User: A tyrosine sits on a helix of my target, the DUF370 domain-containing protein from Tissierellia, beside strands rich in aliphatic side chains. How does this 93-residue minibinder meet that surface?

Target: MLIHIGDNISIEEKDIIVILNKKTVDESKINSAYIDYLIKNNYLVNNVDEINTYIISKTRNTKSKNKNKKKDLIKLYVSNISSNSLLKRSKGLDRREKYGQ

Starting binder: MSRLARMARRLKKFIKKLKKKLGPDAVADPVKRFRDFVEENPDLGLDGSDEDGEPTNEQSARFMEVYASAFLAAQGDPDLVDELNDVLIDASQ

The predicted pose of the binder on its target:
Amino acid sequence: MLIHIGDNISIEEKDIIVILNKKTVDESKINSAYIDYLIKNNYLVNNVDEINTYIISKTRNTKSKNKNKKKDLIKLYVSNISSNSLLKRSKGLDRREKYGQ
Amino acid sequence: MSRLARMARRLKKFIKKLKKKLGPDAVADPVKRFRDFVEENPDLGLDGSDEDGEPTNEQSARFMEVYASAFLAAQGDPDLVDELNDVLIDASQ
């Protein structure tokens, strides 16, 4: 099931690792440092004007031939959609999506 | 078992390995954070029980604090960082 996160991006539910509320992350020095690490090390995929949610996902690296390198296996996405809304979509709790509504 | 519970179980194993490699002082912070996380989330089912709980935003953030603490302890060793990334990737399958 594809989850729409805005910015014309959709992520397969099975590839989503964790969904984090931005305000909650900002209130945590250690989580903020980890998100900053991801951004500085080129794990960030997109950008939006107002970030409300961070999404950490896995990417299937089908282009790598080197078994000893695990490049591009974790990706960070940002979304202006609330973390509660995205969490409901990832769990299939939004029944409108299930029936095409 | 929830994806968060699977990740937490794998993170526990990784922190134990980290403690053996780096000594108890180097991992005091992730050990304390993991213990606090477990005490705050008794319904998570970390012992493999079939708990039907959805993670809250707070639970996800608290898990990531433990994970980020383990990352800080491991970041001097690229092989340990790779293993820590696998905690997230493998448990999400």
């Amino acid at each position: 099931m594809l989850i729409h996160i805005g910015d014309n991006i959709s992520i397969e539910e099975k590839d989503i690792i964790v969904i984090l509320n931005k305000k909650t992350v900002d209130e945590s020095k250690i989580n903020s440092a980890y998100i900053d690490y991801l951004i500085k090390n080129n794990y960030l995929v997109n950008n939006v004007d107002e970030i409300n949610t961070y999404i950490i996902s896995k990417t299937r690296n089908t282009k790598s031939k080197n078994k000893n390198k695990k490049k591009d296996l974790i990706k960070l996405y940002v979304s202006n959609i609330s973390s509660n809304s995205l969490l409901k979509r990832s769990k299939g709790l939004d029944r409108r999506e299930k029936y095409g509504q | 078992m929830s994806r968060l519970a699977r990740m937490a179980r794998r993170l526990k194993k990784f922190i134990k390995k980290l403690k053996k490699k780096l000594g108890p002082d180097a991992v005091a912070d992730p050990v304390k954070r993991f213990r606090d996380f477990v005490e705050e989330n008794p319904d998570l089912g970390l012992d493999g029980s079939d708990e039907d709980g959805e993670p809250t935003n707070e639970q996800s953030a608290r898990f990531m604090e433990v994970y980020a603490s383990a990352f800080l302890a491991a970041q001097g060793d690229p092989d340990l960082v790779d293993e820590l990334n696998d905690v997230l990737i493998d448990a999400s399958q």

Advisor: Nothing here is measured in a lab; structures and outcomes alike are computed. That tyrosine is target Tyr34, and the binder's third helix lies against it and target Ile30. The binder's first and fourth helices meet target Ile17, on a strand. Each variant alters the working design, meaning the best binder so far.

User: In the binder's fourth helix, Asp86 forms a salt bridge with target Lys70, and Leu88 touches target Ile17 and Ile74. Are D86S and L88P tolerated without loss of predicted affinity?

Advisor: No, predicted affinity drops. The salt bridge goes, Pro88 finds no lasting contact, and the binder shifts. Proline probably distorts the helix, though either change could contribute.

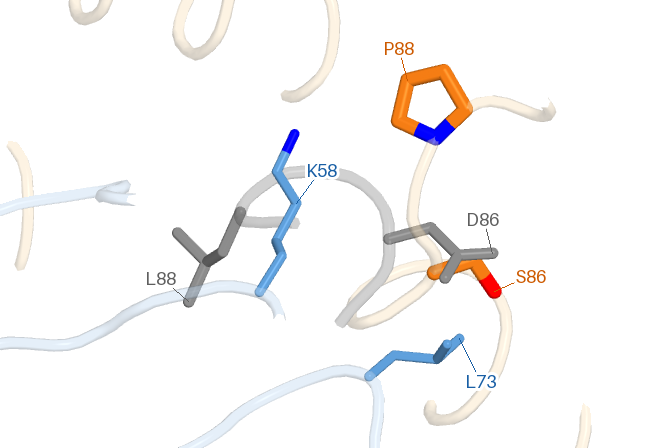
L88P and D86S near target Lys58 and Leu73, with the old binder laid onto the new pose, old side chains gray, new ones orange and target residues blue. Dashes in these pictures mark polar contacts in a single prediction; a bond that most other predictions lack is treated as absent in the text.

User: In the third helix, Asn57 touches target Asn21 and hydrogen-bonds to Ser83 and Asn84, while binder Phe71 meets target Tyr34 and Tyr37. Should N57E with F71N be considered a predicted gain in binding?

Advisor: Yes, it gains predicted binding and becomes the working design. Glu57 bonds to target Ser83 and the Asn84 backbone and reaches Leu87, while binder Asn71 keeps both tyrosines. Binder Gln75 also picks up target Tyr37. Glutamate's extra length may help, but neither change is tested alone.

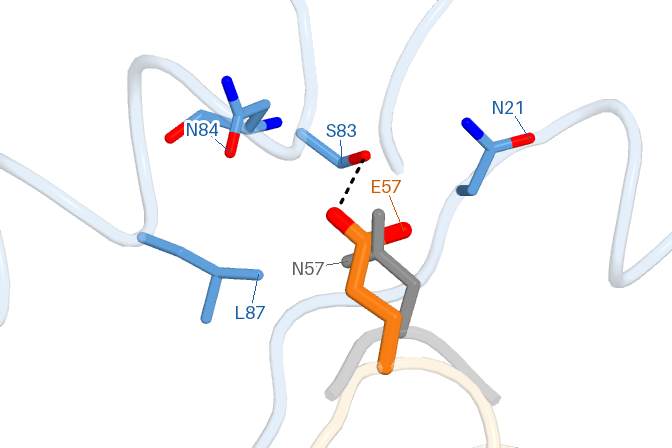
N57E with target Asn21, Ser83, Asn84 and Leu87.

User: Binder Ala68 sits against target Ile30 and Tyr34, and binder Asn85 against target Ile74. Tell me whether A68K with N85Y leaves predicted binding better or worse.

Advisor: Far worse, with no reliable placement of the binder predicted. Lysine may not fit where a methyl group sits, although the new tyrosine could also interfere.

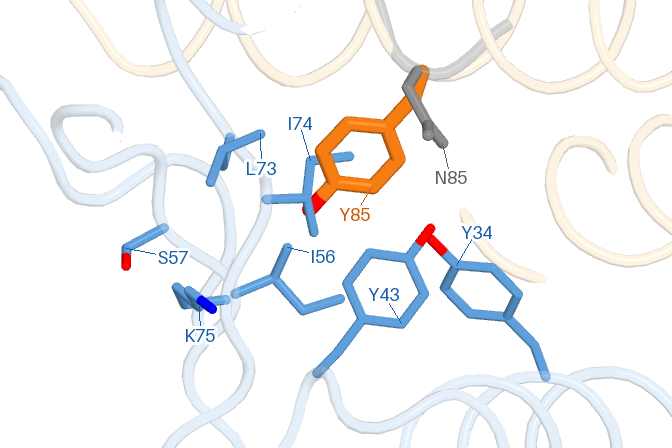
N85Y laid onto the earlier pose, with target Tyr34, Tyr43, Ile56, Ser57, Leu73, Ile74 and Lys75.

User: Binder Arg3 hydrogen-bonds to the target's Ile17 backbone. Binder Glu65 touches target Ile30 and bonds to Ser28 and, through its own backbone, Asn31. Are R3M and E65Q tolerated?

Advisor: Yes, with predicted affinity about unchanged, so neither is carried forward. Met3 rests against target Ile17, and Gln65 keeps the glutamate's contacts, suggesting that neither charge is essential.

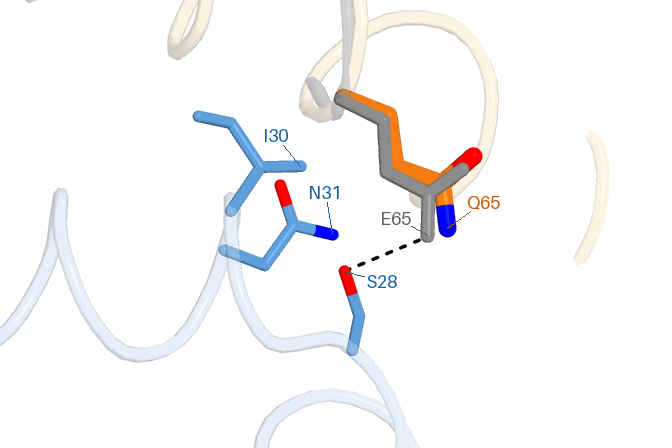
E65Q with target Ser28, Ile30 and Asn31.

User: Binder Arg33 touches target Ile30, as Glu65 does, and binder Met64 nestles among target Val18, Leu20 and Tyr34. Should R33K, M64Y and E65Y together count as a predicted gain?

Advisor: No, predicted binding falls sharply, and no dependable complex emerges. Two rigid rings may crowd a surface that accommodates flexible side chains.

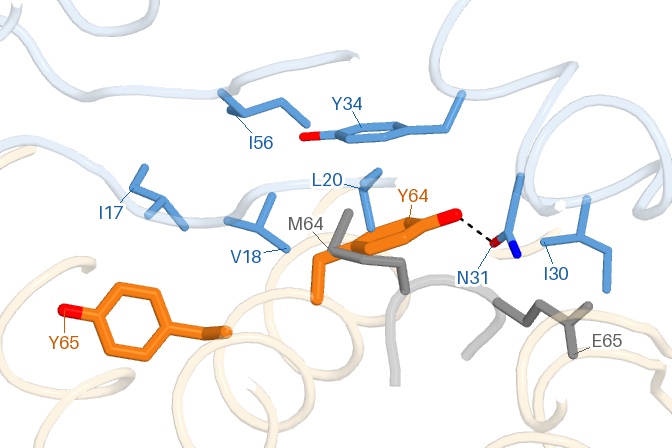
M64Y and E65Y with target Ile17, Val18, Leu20, Ile30, Asn31, Tyr34 and Ile56.

User: Binder Glu57, Glu65 and Gln75 reach target Leu87, Ser28 and Tyr37, respectively. Do E57D, E65D and Q75I leave modelled binding better or worse?

Advisor: Much worse in the prediction. Asp65 and Ile75 keep their partners, but Asp57 loses target Asn84 and Leu87, and the binder moves. The shorter acids may be unable to make their bonds from the original position.

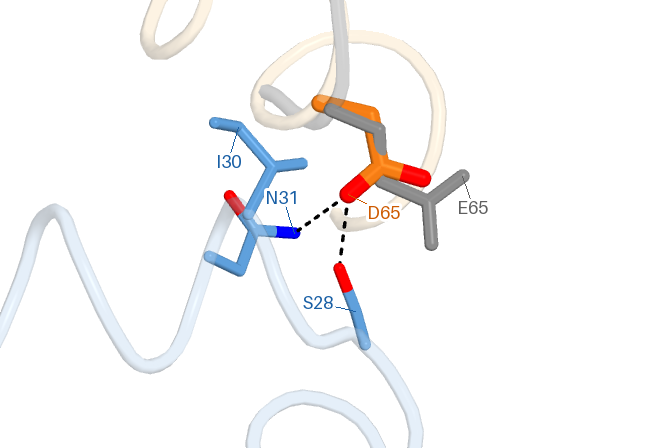
E65D with target Ser28, Ile30 and Asn31.

User: Binder Glu57 bonds to target Ser83, and binder Met64 touches target Val18. Are E57N and M64L tolerated without loss of predicted affinity?

Advisor: No, predicted affinity is lost. Asn57 bonds instead to target Thr24 and the Asn21 backbone. Binder Leu64 trades target Val18 for Asn31 and Ile56. Both replacements plausibly lack reach.

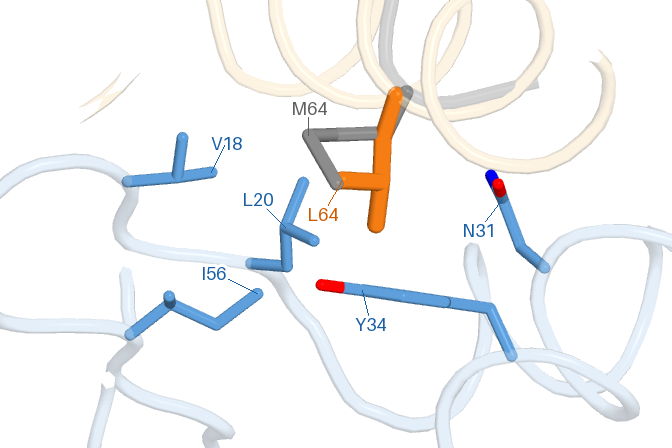
M64L with target Val18, Leu20, Asn31, Tyr34 and Ile56.

User: Take those same positions plus binder Leu72, which only grazes target Ile30. Should E57D, M64L and L72N be considered a gain-of-binding variant?

Advisor: No, it is predicted to lose binding. Asp57 keeps target Ser83 without reaching Leu87, binder Leu64 again misses target Val18, and binder Asn72 remains marginal. That fits a preference for length at 57 and 64 without separating the two.

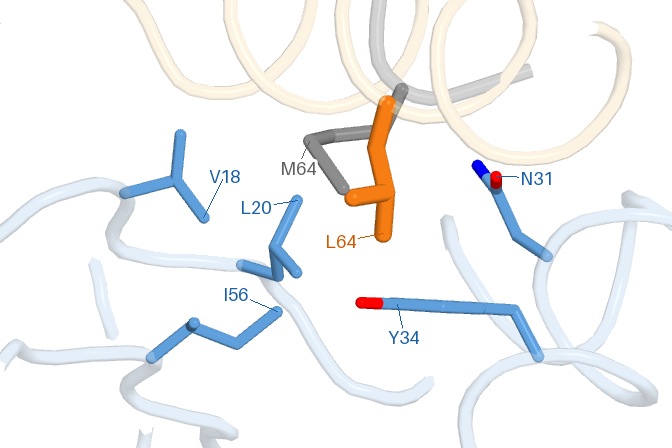
M64L among target Val18, Leu20, Asn31, Tyr34 and Ile56.

User: Binder Arg3 bonds to target Ile17, and the backbones of binder Ala61 and Glu65 bond to target Asn31. Tell me whether R3Y, A61S and E65L make predicted binding better or worse.

Advisor: Far worse, and the computed placement is uncertain. Leucine's side chain cannot hydrogen-bond to target Ser28, and serine favors helices less than alanine does; either might contribute, as might the tyrosine.

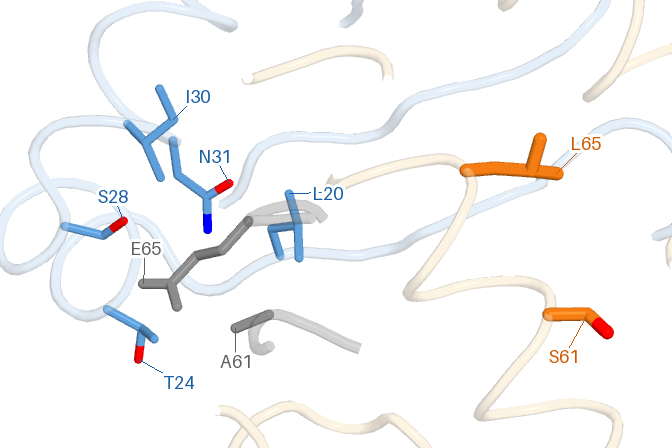
E65L and A61S laid onto the earlier pose, with target Leu20, Thr24, Ser28, Ile30 and Asn31.

User: Binder Ala68 faces target Ile30 and Tyr34, and binder Gln75 lies against target Tyr37. Are A68I and Q75M tolerated?

Advisor: No, predicted affinity falls steeply. Ile68 adds contact with target Asn31, but the binder shifts, its Glu65 loses the backbone bond to that residue, and Met75 has no steady partner. Bulk at 68 probably pushes the helix out of place.

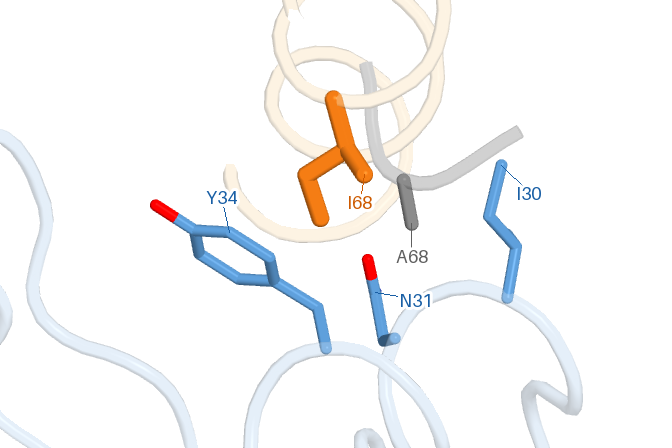
A68I with target Ile30, Asn31 and Tyr34.

User: Binder Arg3 bonds to target Ile17, while binder Ile89 touches target Lys58, Asp72, Leu73 and Ile74. Should R3A with I89A count as a predicted gain?

Advisor: No, expected binding weakens. Ala3 makes no lasting contact, and Ala89 only brushes the target. Methyl groups seem too small to cover these strands.

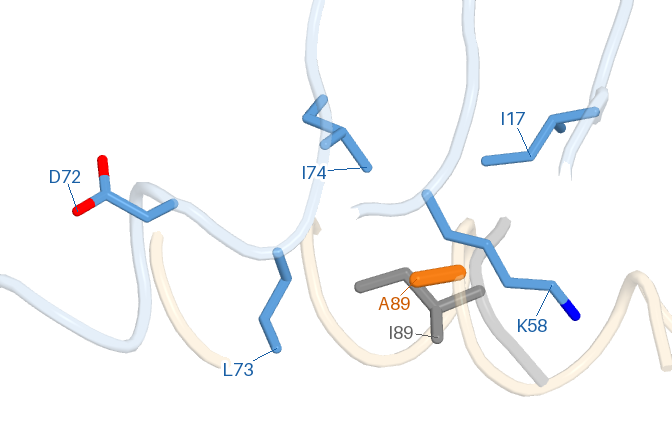
I89A with target Ile17, Lys58, Asp72, Leu73 and Ile74.

User: Binder Glu57 bonds to target Ser83, binder Met64 meets target Val18 and Leu20, and binder Ser69 skims target Ile30. Do E57L, M64N and S69M leave predicted binding better or worse?

Advisor: Much worse, with no trustworthy complex predicted. A likely cause is mismatched chemistry: leucine removes hydrogen bonding at 57, while asparagine brings a polar group to a hydrophobic patch.

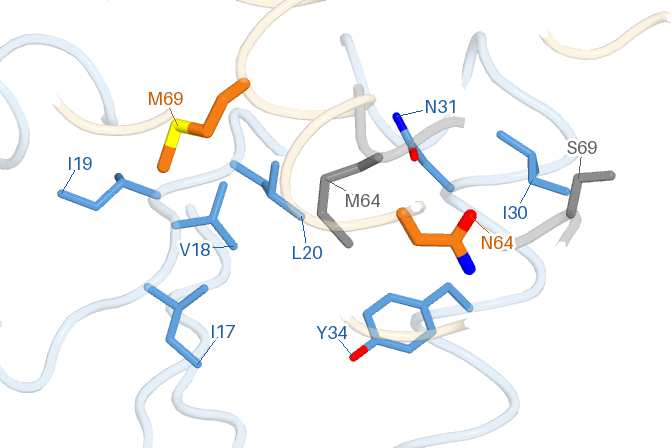
M64N and S69M with target Ile17, Val18, Ile19, Leu20, Ile30, Asn31 and Tyr34.

User: Binder Tyr67 and Asn71 both touch target Tyr34. Are Y67R and N71F tolerated without loss of predicted affinity?

Advisor: No, the predicted loss is large. Arg67 leaves target Tyr34 and scarcely reaches Ile17 and Val18, while binder Phe71 touches both target tyrosines. Losing the ring at 67 is a plausible cause, though it is not isolated.

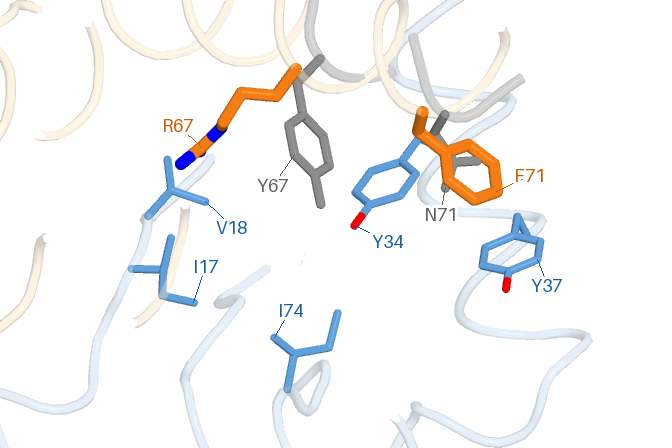
N71F and Y67R with target Ile17, Val18, Tyr34, Tyr37 and Ile74.

User: Binder Glu58 has no steady partner, Ala61 bonds through its backbone to target Asn31, and binder Met64 covers the hydrophobic patch. Should E58A, A61L and M64I be considered a gain?

Advisor: No, modelled binding declines. Leu61 adds target Thr24 and Val25, and binder Ile64 keeps the patch, though binder Arg3 loses its hydrogen bond. The contacts do not clearly explain the decline.

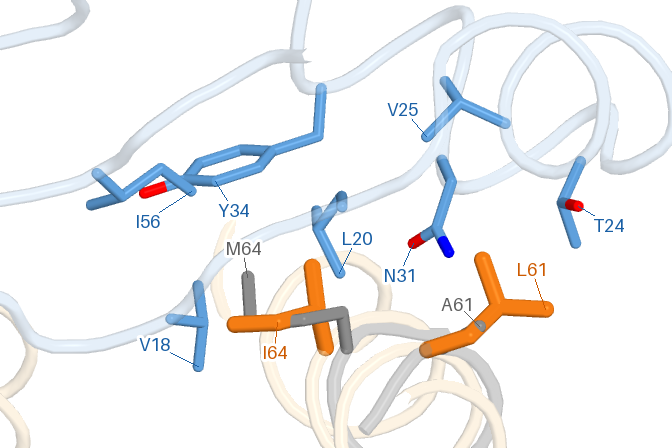
M64I and A61L with target Val18, Leu20, Thr24, Val25, Asn31, Tyr34 and Ile56.

User: Binder Ala61 and Glu65 both bond to target Asn31 through their backbones. Tell me whether A61P with E65A makes predicted binding better or worse.

Advisor: Far worse; the prediction cannot place the binder reliably. Proline may disrupt the helix there, and alanine at 65 cannot supply the side-chain bond to target Ser28.

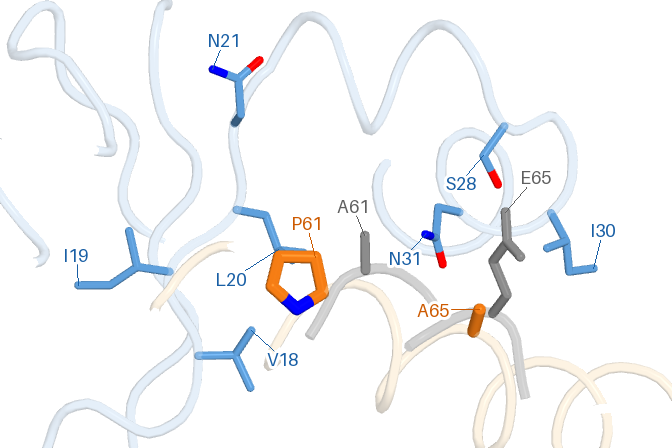
E65A and A61P laid onto the earlier pose, with target Val18, Ile19, Leu20, Asn21, Ser28, Ile30 and Asn31.

User: Binder Ala68 meets target Ile30 and Tyr34, and binder Leu88 meets target Ile17 and Ile74. Are A68K and L88V tolerated?

Advisor: No, predicted affinity plunges, leaving no credible arrangement. Every variant that enlarges Ala68 fares far worse, which suggests tight space, although each carries a second change.

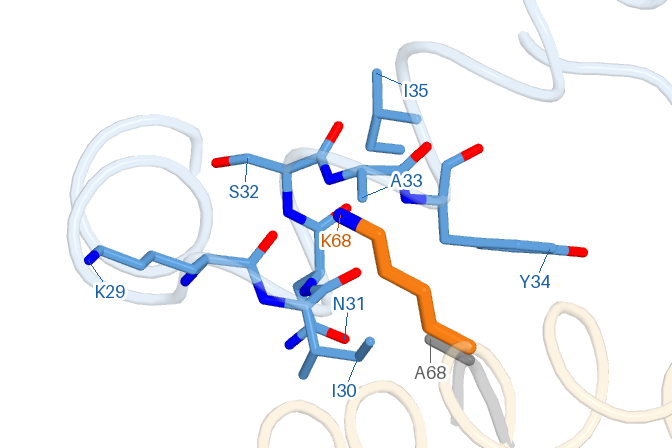
A68K laid onto the earlier pose, with target Lys29, Ile30, Asn31, Ser32, Ala33, Tyr34 and Ile35.

User: Arg33, in the binder's second helix, touches target Ile30, and binder Gln75 touches target Tyr37. Should R33T with Q75A count as a predicted gain?

Advisor: No, it loses much of its predicted binding. Neither new residue holds a contact, and binder Leu88 and Ser92 lose their links to target Ile74 and Lys58, respectively. The longer side chains may help steady the whole interface.

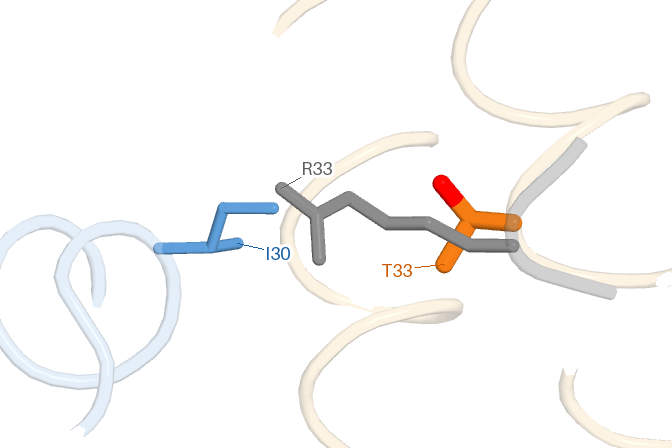
R33T with target Ile30.

User: Binder Arg3 bonds to the target's Ile17 backbone, while binder Glu58 and Val66 have no steady target contact. Do R3L, E58D and V66A leave predicted binding better or worse?

Advisor: Better in the prediction, so this becomes the working design. Binder Leu3 and Met7 both lie against target Ile17, and binder Ser92 adds a backbone bond to target Lys58, which binder Ile89 stops touching. Hydrophobic cover may help, but methionine at 3 also touches target Ile17 in a neutral variant, so binder Asp58 and Ala66 could matter despite making no steady contact.

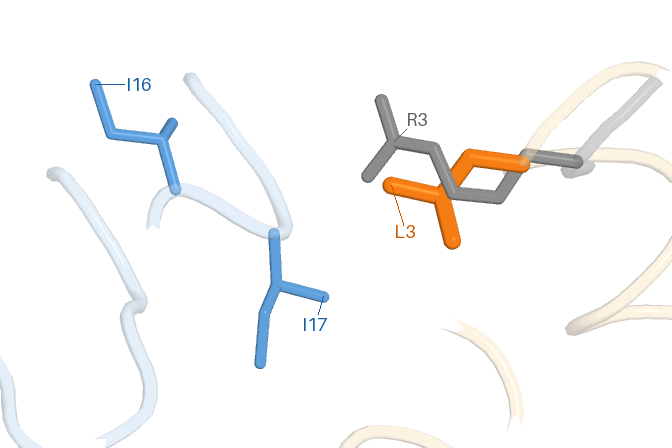
R3L with target Ile16 and Ile17.

User: Which design is best overall, and what does this target want?

Advisor: The design carrying R3L, N57E, E58D, V66A and F71N is best. It is predicted to bind better than the start, with a confidently modelled interface.

Final binder: MSLLARMARRLKKFIKKLKKKLGPDAVADPVKRFRDFVEENPDLGLDGSDEDGEPTEDQSARFMEAYASANLAAQGDPDLVDELNDVLIDASQ

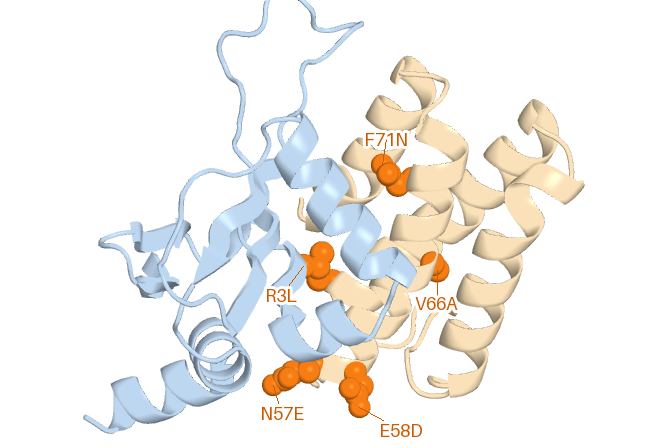
The final complex, with the target pale blue, the binder pale orange and side chains that differ from the start as orange spheres.

Because the changes come in groups, preferences at single positions are inferences. The predictions favor a third helix fitted closely around target Tyr34 and Ile30, with flexible, hydrophobic methionine at 64, an aromatic ring at 67 and small alanines at 61 and 68. Beside that core, they favor long polar side chains: glutamate at 57 for target Ser83 and Leu87, and glutamate or glutamine at 65 for target Ser28.

Farther out, they favor keeping binder Arg33 on target Ile30, binder Asn71 and Gln75 on target Tyr37, and large aliphatic residues at 3, 88 and 89 over target Ile17 and Ile74. They disfavor proline in the contacting helices, bulk at 68, polar or aromatic replacements at 64, and shortening the side chains that reach the target.